# Worked Problems in Binder Design: The Signal Recognition Particle

The target is the signal recognition particle from Hyphomicrobiales, possibly a single domain of it.

Target sequence: MNRILAIGLCLLASGPALAWDEAQRNTLARSLATLLASEAACELSYSQDAIRLFIDKQVPANDMQFPTELTNSLFFRAEELKEMSASQKTAHCHQIERIARSYSFIK

Starting binder sequence: DPELEAILAAVQEPLRNEWLDRMNREVGEAQREGEKRGEEASEEDVLAIQKGLISEYRKELKELKKEVREEYAEVQAALA

Modelled complex:
Amino acid sequence: MNRILAIGLCLLASGPALAWDEAQRNTLARSLATLLASEAACELSYSQDAIRLFIDKQVPANDMQFPTELTNSLFFRAEELKEMSASQKTAHCHQIERIARSYSFIK
Amino acid sequence: DPELEAILAAVQEPLRNEWLDRMNREVGEAQREGEKRGEEASEEDVLAIQKGLISEYRKELKELKKEVREEYAEVQAALA
Repeated sequence: MNRILAIGLCLLASGPALAWDEAQRNTLARSLATLLASEAACELSYSQDAIRLFIDKQVPANDMQFPTELTNSLFFRAEELKEMSASQKTAHCHQIERIARSYSFIK
Repeated sequence: DPELEAILAAVQEPLRNEWLDRMNREVGEAQREGEKRGEEASEEDVLAIQKGLISEYRKELKELKKEVREEYAEVQAALA
């Protein structure tokens, strides 16, 4: 099936190599933004080395859209945190602390 | 009320993602235009876009939360 091989060659440049794509970048950036924006709001103090290692392991070095997505997501999360009631903040910060600990951002 | 807070969080996330997608598109367009003119102009254009979009997001979020709270109160009253 020589036509299948020719089609396969064209698709190899774009098809199965989508393990890191826009959706995964946005999901990771948005999740990380929630954690980072919550550091000050929840009175936590993250290890900067742990944050760097987390990004190094997850984000390809040449993805310059990840910092943009992270920055934009931080704007949105910071705005949402301002609108939390005291009870919402307590529940949110409790969950944030659990997640930050699981990522080794805090002890 | 933890149940209400969970519902609010659940409806808020798709709205945030929609506005983030819009911001990413507009910031990306402005960054490409700024590269043609100079980086300082691009930074001012990006900030204006971010502030404008966050302002509109805040307005829509406030209306969404109001609608959810009203519907929740109606359901709670019906269950009483």

Nothing here has been measured in the laboratory: every structure and every effect on binding is a computed prediction.

## 1. Asn24Asp

The working design is always the best design so far, at this point the starting binder. Its Asn24, on the first helix, hydrogen-bonds to the target's Glu69 and Asn72 and packs against Glu69. Determine whether the Asn24Asp mutant retains, exceeds, or falls short of the predicted binding of the working design.

It is predicted to exceed it, and it becomes the working design. Asp24 forms a salt bridge with the target's Arg30 and keeps the hydrogen bond to Asn72, though it now sits near the like charge of Glu69. The likely reason is that the new negative charge gains more from Arg30 than it loses beside Glu69. Nearby, the binder's Val27 and Gln31 both pick up contacts with the target's Thr68.

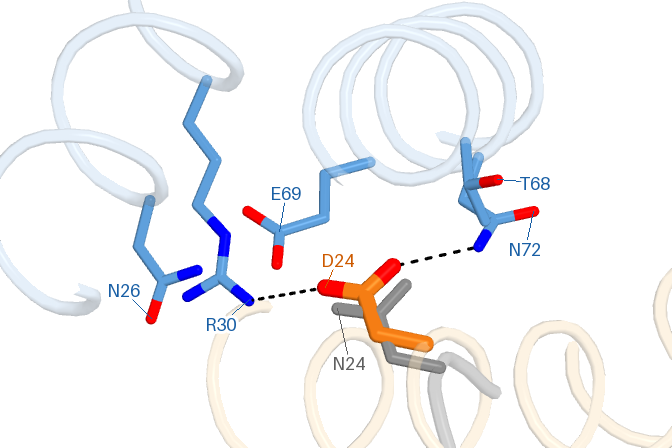
Asn24Asp in close-up, with the old side chain in gray, the new one in orange and the target's Asn26, Arg30, Thr68, Glu69 and Asn72 in blue. Only one of the repeated predictions is pictured each time, with dashes for its possible hydrogen bonds; some don't hold up in repeat predictions, and the text doesn't count them.

## 2. Gly34Ala, Glu40Gly and Ile54Val

Gly34, on the first helix, and Glu40, in the loop, have no steady contact with the target. Ile54, on the second helix, packs on the target's Phe75, Phe76 and Glu79. If the mutant with all three mutations were made, would it lose grip on the target?

No, its grip is predicted to tighten, and all three mutations are carried forward. Val54 packs on the same three target residues, while Ala34 and Gly40 still touch nothing steadily. The contacts therefore don't explain the gain. Alanine suits a helix better than glycine does, which may help, but no mutant separates the three mutations.

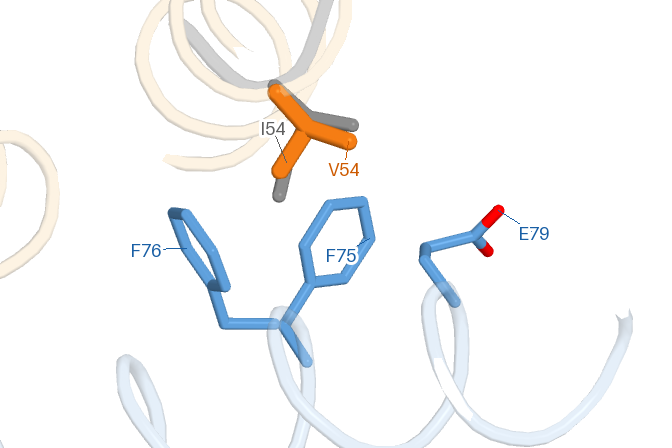
Ile54Val in close-up, with the target's Phe75, Phe76 and Glu79.

## 3. Asn17Pro and Val27Leu

Both residues lie on the first helix. Asn17 makes only slight contact with the target's Arg30, and Val27 packs on Thr68. Explain how the paired mutations Asn17Pro and Val27Leu change predicted binding to the target.

They are predicted to erode it severely, so the working design stays as it was. The model reaches no trustworthy placement for this mutant, and its new contacts cannot be read. Proline tends to disrupt a helix, a likely cause of trouble here, though the part played by Leu27 remains unknown.

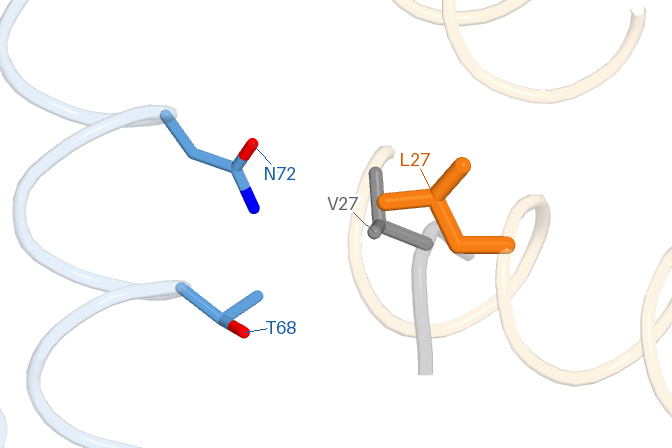
Val27Leu in close-up, with the target's Thr68 and Asn72.

## 4. Glu5Ile, Asp21Asn and Gln31Phe

All three positions are on the first helix. Glu5 hydrogen-bonds to the target's Gln88, Asp21 forms a salt bridge with Arg30, and Gln31 hydrogen-bonds to Thr68. Determine whether the triple mutant retains, exceeds, or falls short of the predicted binding of the working design.

It is predicted to fall far short, and none of the mutations is kept. The binder shifts on the target. Ile5 packs on Ser87 and Gln88, Asn21 keeps only a hydrogen bond to Arg30, and Phe31 finds no steady partner. The binder's Asp24 also stops packing on Glu69, and its Arg58 loses a salt bridge with Glu83. Lost charge pairing probably contributes, but the three mutations cannot be told apart.

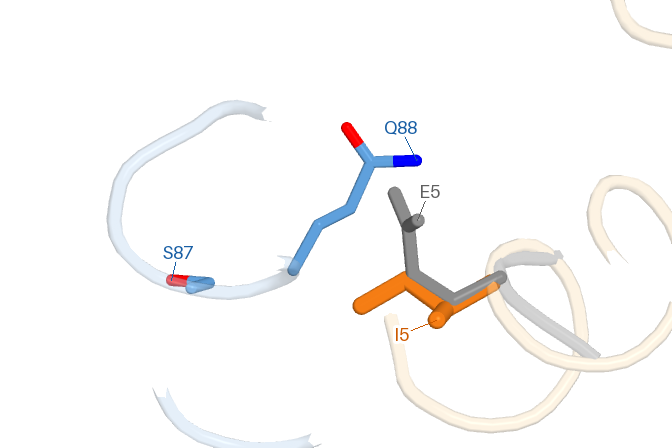
Glu5Ile in close-up, with the old binder laid onto the new pose and the target's Ser87 and Gln88 shown.

## 5. Arg16Glu and Val54Glu

Arg16, on the first helix, packs on the target's Phe76, Arg77 and Glu80 and forms a salt bridge with Glu80, despite the like charge of Arg77 close by. Val54, on the second helix, packs on Phe75, Phe76 and Glu79. If the double mutant were made, would it lose grip on the target?

Yes, its grip is predicted to loosen greatly, and the working design stands. Glu16 now pairs with Arg77 instead of Glu80, while Glu54 keeps its packing but faces the like charge of Glu79. Elsewhere, the binder's Asp24 loses its salt bridge with Arg30. Adding negative charge beside the target's acidic residues is the likely fault, shared between the two mutations in unknown proportion.

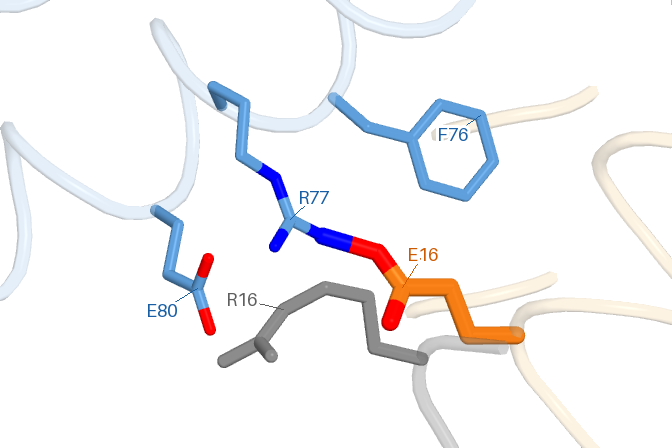
Arg16Glu in close-up, with the target's Phe76, Arg77 and Glu80.

## 6. Asp21Gly and Asp24Glu

On the first helix, Asp21 and Asp24 each form a salt bridge with the target's Arg30. Asp24 also hydrogen-bonds to Asn72 and packs on Glu69. Explain how the Asp21Gly and Asp24Glu mutations together change predicted binding to the target.

They are predicted to erode it badly, and neither is adopted. No reliable pose emerges, so any new contacts are unknown. Glycine removes one charge that pairs with Arg30, a plausible cost. Glutamate keeps its charge on a longer side chain, and its own effect is not isolated.

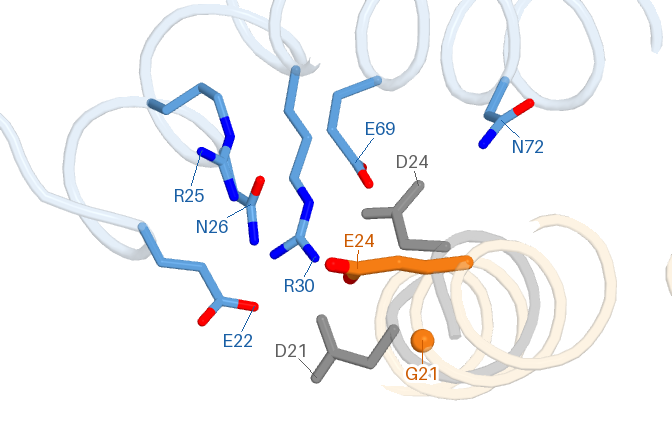
Asp24Glu and Asp21Gly in close-up, with the target's Glu22, Arg25, Asn26, Arg30, Glu69 and Asn72.

## 7. Asn17Asp, Gln31Asn and Gln50Leu

Asn17 and Gln31 are on the first helix, the former just grazing the target's Arg30 and the latter hydrogen-bonding to Thr68. Gln50, on the second helix, hydrogen-bonds to Asn72 and packs on Phe75. Determine whether the triple mutant retains, exceeds, or falls short of the predicted binding of the working design.

It is predicted to fall far short, leaving the working design unchanged. The modelled placement is too uncertain to show what the new residues touch. Leucine cannot replace the hydrogen bond from Gln50 to Asn72, which may matter, but the blame cannot be divided among the three.

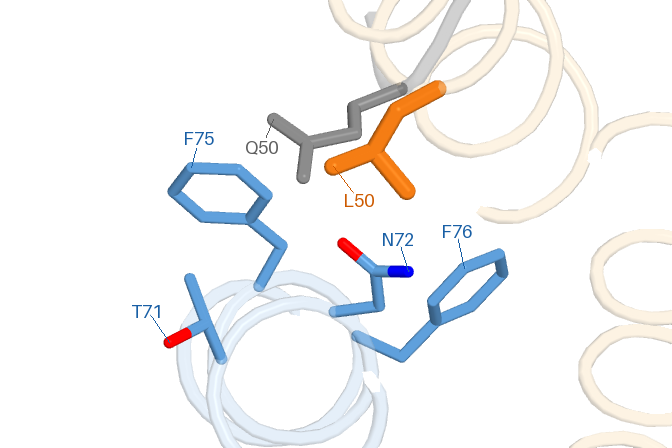
Gln50Leu in close-up, with the target's Thr71, Asn72, Phe75 and Phe76.

## 8. Trp19Phe, Gln50Met and Tyr57Ile

Trp19, on the first helix, packs on the target's Phe76. On the second helix, Gln50 hydrogen-bonds to Asn72 and packs on Phe75, while Tyr57 packs on Phe76 and Glu80 and hydrogen-bonds to Glu80. If this triple mutant were made, would it lose grip on the target?

Yes, its grip is predicted to loosen greatly, and the mutations are dropped. The complex is not modelled with any confidence. Methionine and isoleucine cannot supply the side-chain hydrogen bonds of the residues they replace, a likely but unisolated cause.

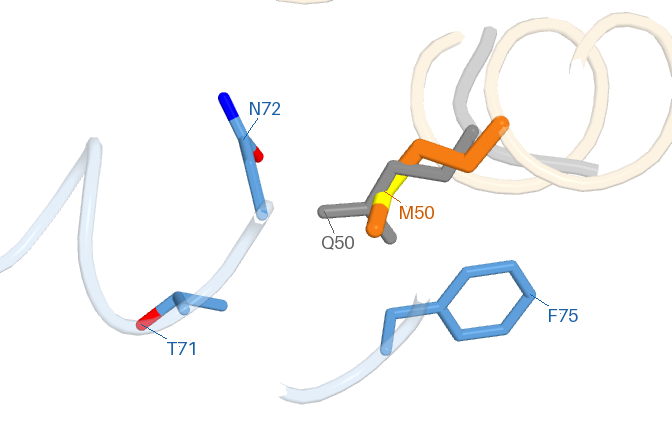
Gln50Met in close-up, with the target's Thr71, Asn72 and Phe75.

## 9. Trp19Val, Gln50Glu and Tyr57Ala

The same three positions change again, from the same starting contacts: Trp19 on the target's Phe76, Gln50 on Asn72 and Phe75, and Tyr57 on Phe76 and Glu80. Explain how these three mutations change predicted binding to the target.

They are predicted to erode it severely, and the working design is kept. Again there is no dependable pose to read. Valine and alanine are much smaller than the aromatic residues they replace, so lost packing is a reasonable suspicion, though Glu50 could also contribute.

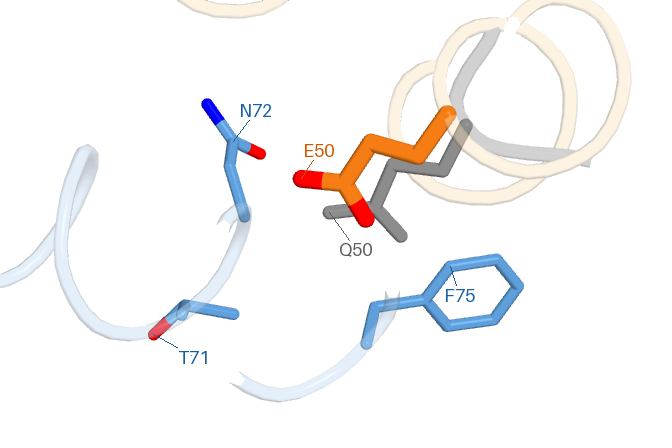
Gln50Glu in close-up, with the mutant laid onto the earlier design's pose and the target's Thr71, Asn72 and Phe75 shown.

## 10. Glu74Lys

Glu74 lies late in the second helix and has no steady contact with the target. Determine whether the Glu74Lys mutant retains, exceeds, or falls short of the predicted binding of the working design.

It is predicted to fall far short, and Glu74 stays. Lys74 touches nothing on the target either, and the only contact lost is the hydrogen bond from the binder's Gln31 to Thr68. That seems too little to account for so large a drop. The mutation reverses a charge, but the contacts don't show why that should matter.

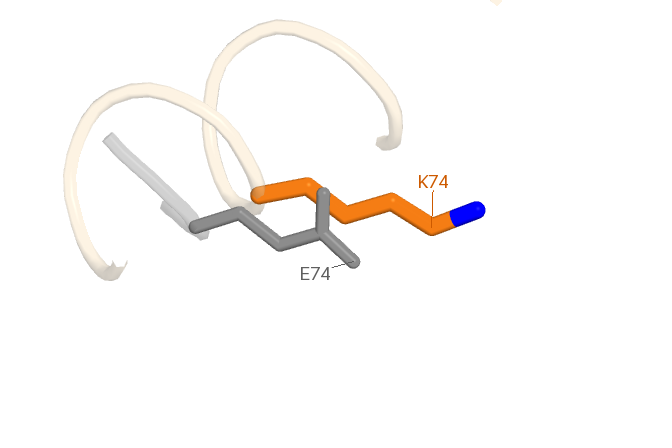
Glu74Lys in close-up, where no target residue is close enough to be drawn.

## 11. Val27Ile

Val27, on the first helix, packs on the target's Thr68. If the Val27Ile mutant were made, would it lose grip on the target?

Yes, its grip is predicted to loosen, and valine is retained. Ile27 gives up Thr68 for a marginal contact with Asn72. The binder's Asp24 loses its packing on Glu69 and its hydrogen bond to Asn72, and Gln31 lets go of Thr68. The extra bulk of isoleucine probably fits poorly here.

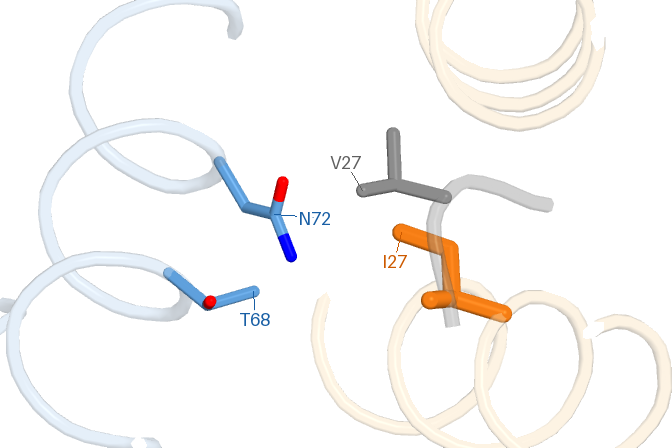
Val27Ile in close-up, with the target's Thr68 and Asn72.

## 12. Arg16Asn, Met23Asp and Asp24Gln

All three residues are on the first helix. Arg16 forms a salt bridge with the target's Glu80 and packs on Phe76, Met23 packs on Asn72 and Phe76, and Asp24 forms a salt bridge with Arg30. Explain how the three mutations change predicted binding to the target.

They are predicted to erode it severely, and none is carried forward. The model offers no credible pose. Two charges that pair with the target disappear and a greasy side chain becomes charged, any of which could be costly.

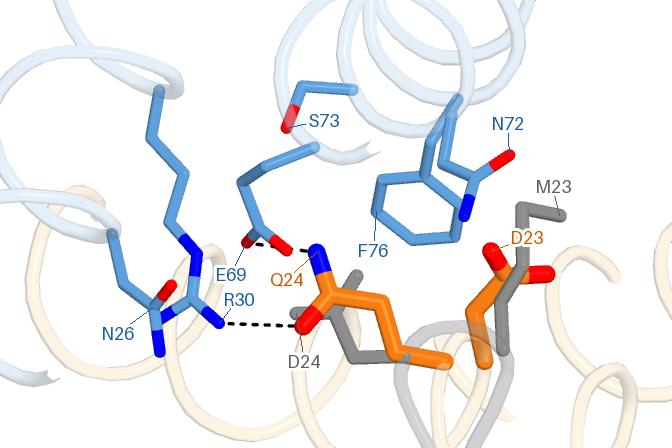
Asp24Gln and Met23Asp in close-up, with the target's Asn26, Arg30, Glu69, Asn72, Ser73 and Phe76.

## 13. Leu20Phe

Leu20, on the first helix, packs on the target's Arg30, Ser73 and Phe76. Determine whether the Leu20Phe mutant retains, exceeds, or falls short of the predicted binding of the working design.

It is predicted to fall far short, so Leu20 remains. This is the only mutation, so the loss belongs to it, even though the pose is too uncertain to reveal new contacts. The larger aromatic ring probably does not fit the space leucine fills.

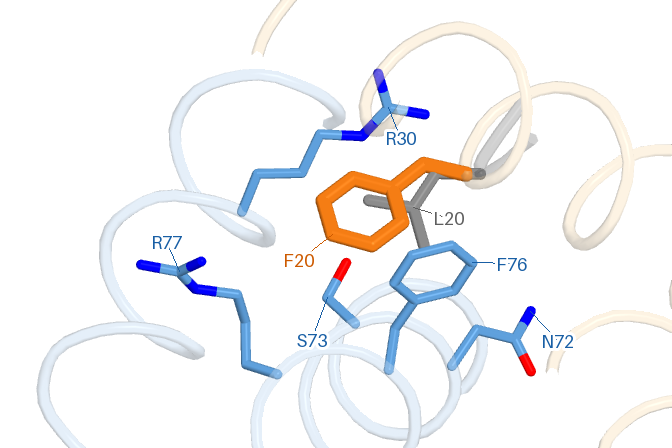
Leu20Phe in close-up, with the mutant laid onto the earlier design's pose and the target's Arg30, Asn72, Ser73, Phe76 and Arg77 shown.

## 14. Leu20Phe and Val27Glu

Leu20 again packs on the target's Arg30, Ser73 and Phe76, and Val27, further along the same helix, packs on Thr68. If the double mutant were made, would it lose grip on the target?

Yes, its grip is predicted to loosen greatly, and the working design is unchanged. No firm pose results. Leu20Phe is already harmful by itself in the predictions, so this mutant says little about what Glu27 adds.

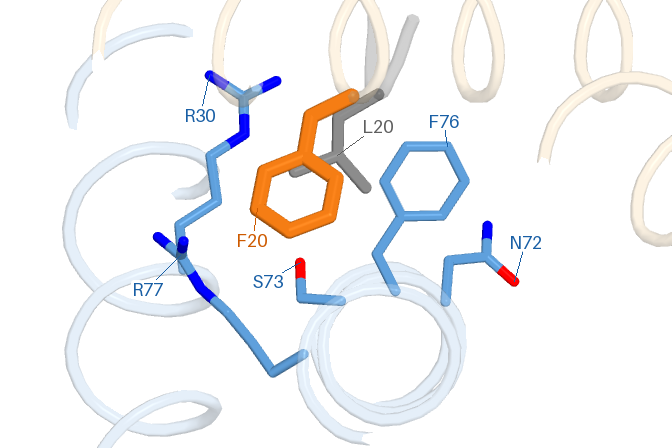
Leu20Phe in close-up, in the mutant that also carries Val27Glu, with the target's Arg30, Asn72, Ser73, Phe76 and Arg77.

## 15. Leu47Phe

Leu47, on the second helix, packs on the target's Phe75. Explain how Leu47Phe changes predicted binding to the target.

It is predicted to erode it severely, and leucine stays. Phe47 still packs on Phe75, so the listed contact does not explain the loss. Crowding by the larger ring is possible, but unproven.

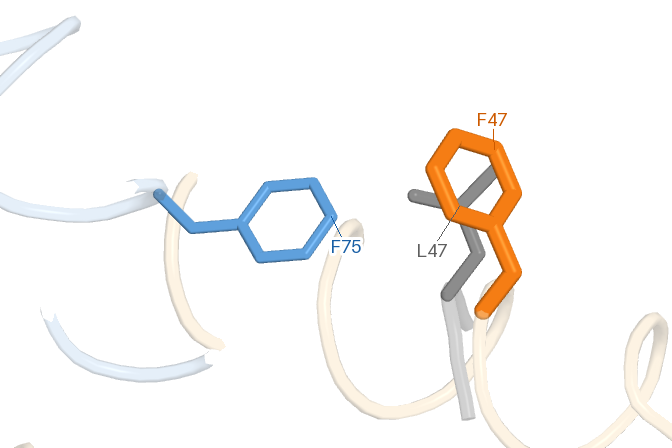
Leu47Phe in close-up, with the target's Phe75.

## 16. Trp19Tyr

Trp19, on the first helix, packs on the target's Phe76. Determine whether the Trp19Tyr mutant retains, exceeds, or falls short of the predicted binding of the working design.

It is predicted to exceed it, and Tyr19 enters the working design. The smaller aromatic residue still packs on Phe76. The binder's Arg58 also gains a hydrogen bond from its side chain to the backbone of the target's Glu79, which may account for part of the improvement.

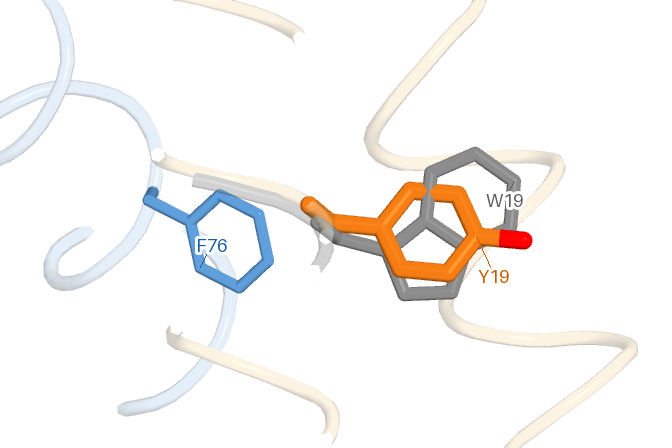
Trp19Tyr in close-up, with the target's Phe76.

## 17. Glu26Gln and Val54Phe

Glu26, on the first helix, has no steady contact with the target. Val54, on the second, packs on Phe75, Phe76 and Glu79. If the double mutant were made, would it lose grip on the target?

No, its grip is predicted to tighten, and both mutations are carried forward. Phe54 keeps its three partners and adds packing on Glu80, while Gln26 still touches nothing steadily. The binder's Arg58 loses its hydrogen bond and salt bridge with Glu79. Wider packing by the larger Phe54 may outweigh that loss, but Gln26 has not been tested separately.

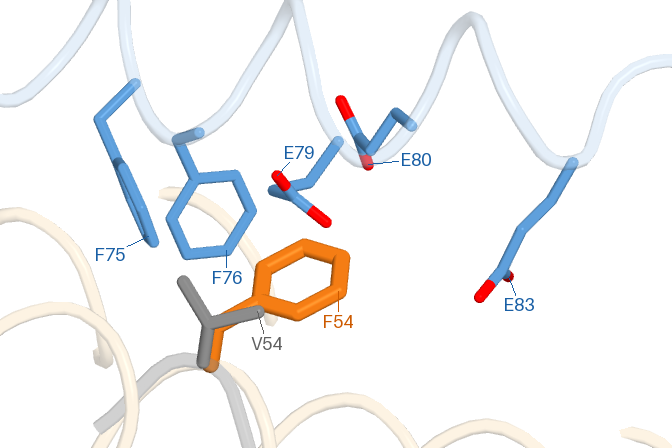
Val54Phe in close-up, with the target's Phe75, Phe76, Glu79, Glu80 and Glu83.

## 18. Arg58Lys

Arg58, on the second helix, packs on the target's Glu83 and forms a salt bridge with it. Explain how Arg58Lys changes predicted binding to the target.

It is predicted to leave binding about as it is, and the working design keeps Arg58. Lys58 preserves the salt bridge with Glu83, probably because it carries the same positive charge. The binder's Asn17 loses its hydrogen bond to Arg30 and Tyr57 its packing on Glu80, with little apparent cost.

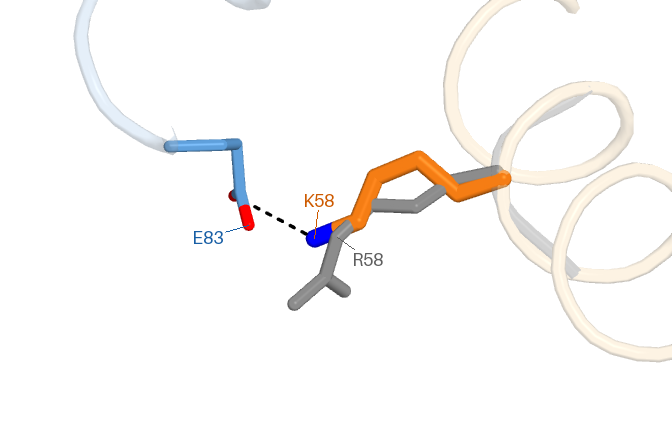
Arg58Lys in close-up, with the target's Glu83.

## The final design

The best design is the mutant from problem 17, predicted to bind far better than the starting binder.

Final binder sequence: DPELEAILAAVQEPLRNEYLDRMDRQVGEAQREAEKRGEGASEEDVLAIQKGLFSEYRKELKELKKEVREEYAEVQAALA

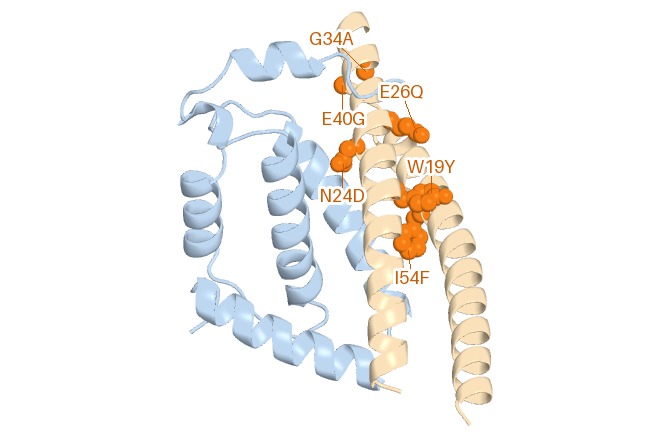
The whole final complex, with the target in pale blue, the binder in pale orange and the side chains that differ from the start as orange spheres.

## What this target wants from a binder

The predictions favor a two-helix binder that covers the target's Phe75 and Phe76 and matches the charges around them. At position 54, valine and phenylalanine both appear in improved designs, while glutamate appears only in a failed pair. Position 19 favors tyrosine over tryptophan. Leucine is preferred to phenylalanine at 20 and 47, and valine to isoleucine at 27, so more bulk is not always better.

For charge, aspartate at 24 is favored over asparagine, facing the target's Arg30. Asp21 meets the same arginine, and Arg16 meets Glu80; every mutant that changes either one does worse, but always alongside other mutations. At 58, arginine and lysine serve about equally well opposite Glu83.

Gln50 and Tyr57 combine packing with hydrogen bonds, and are best kept, though their replacements were never tested singly. The same caution covers Met23 and Gln31. Avoid proline at 17, with some doubt, since it was tried only in a pair. Finally, keep Glu74: changing it to lysine is predicted to be costly even though it touches nothing on the target, a reminder that contacts do not explain everything.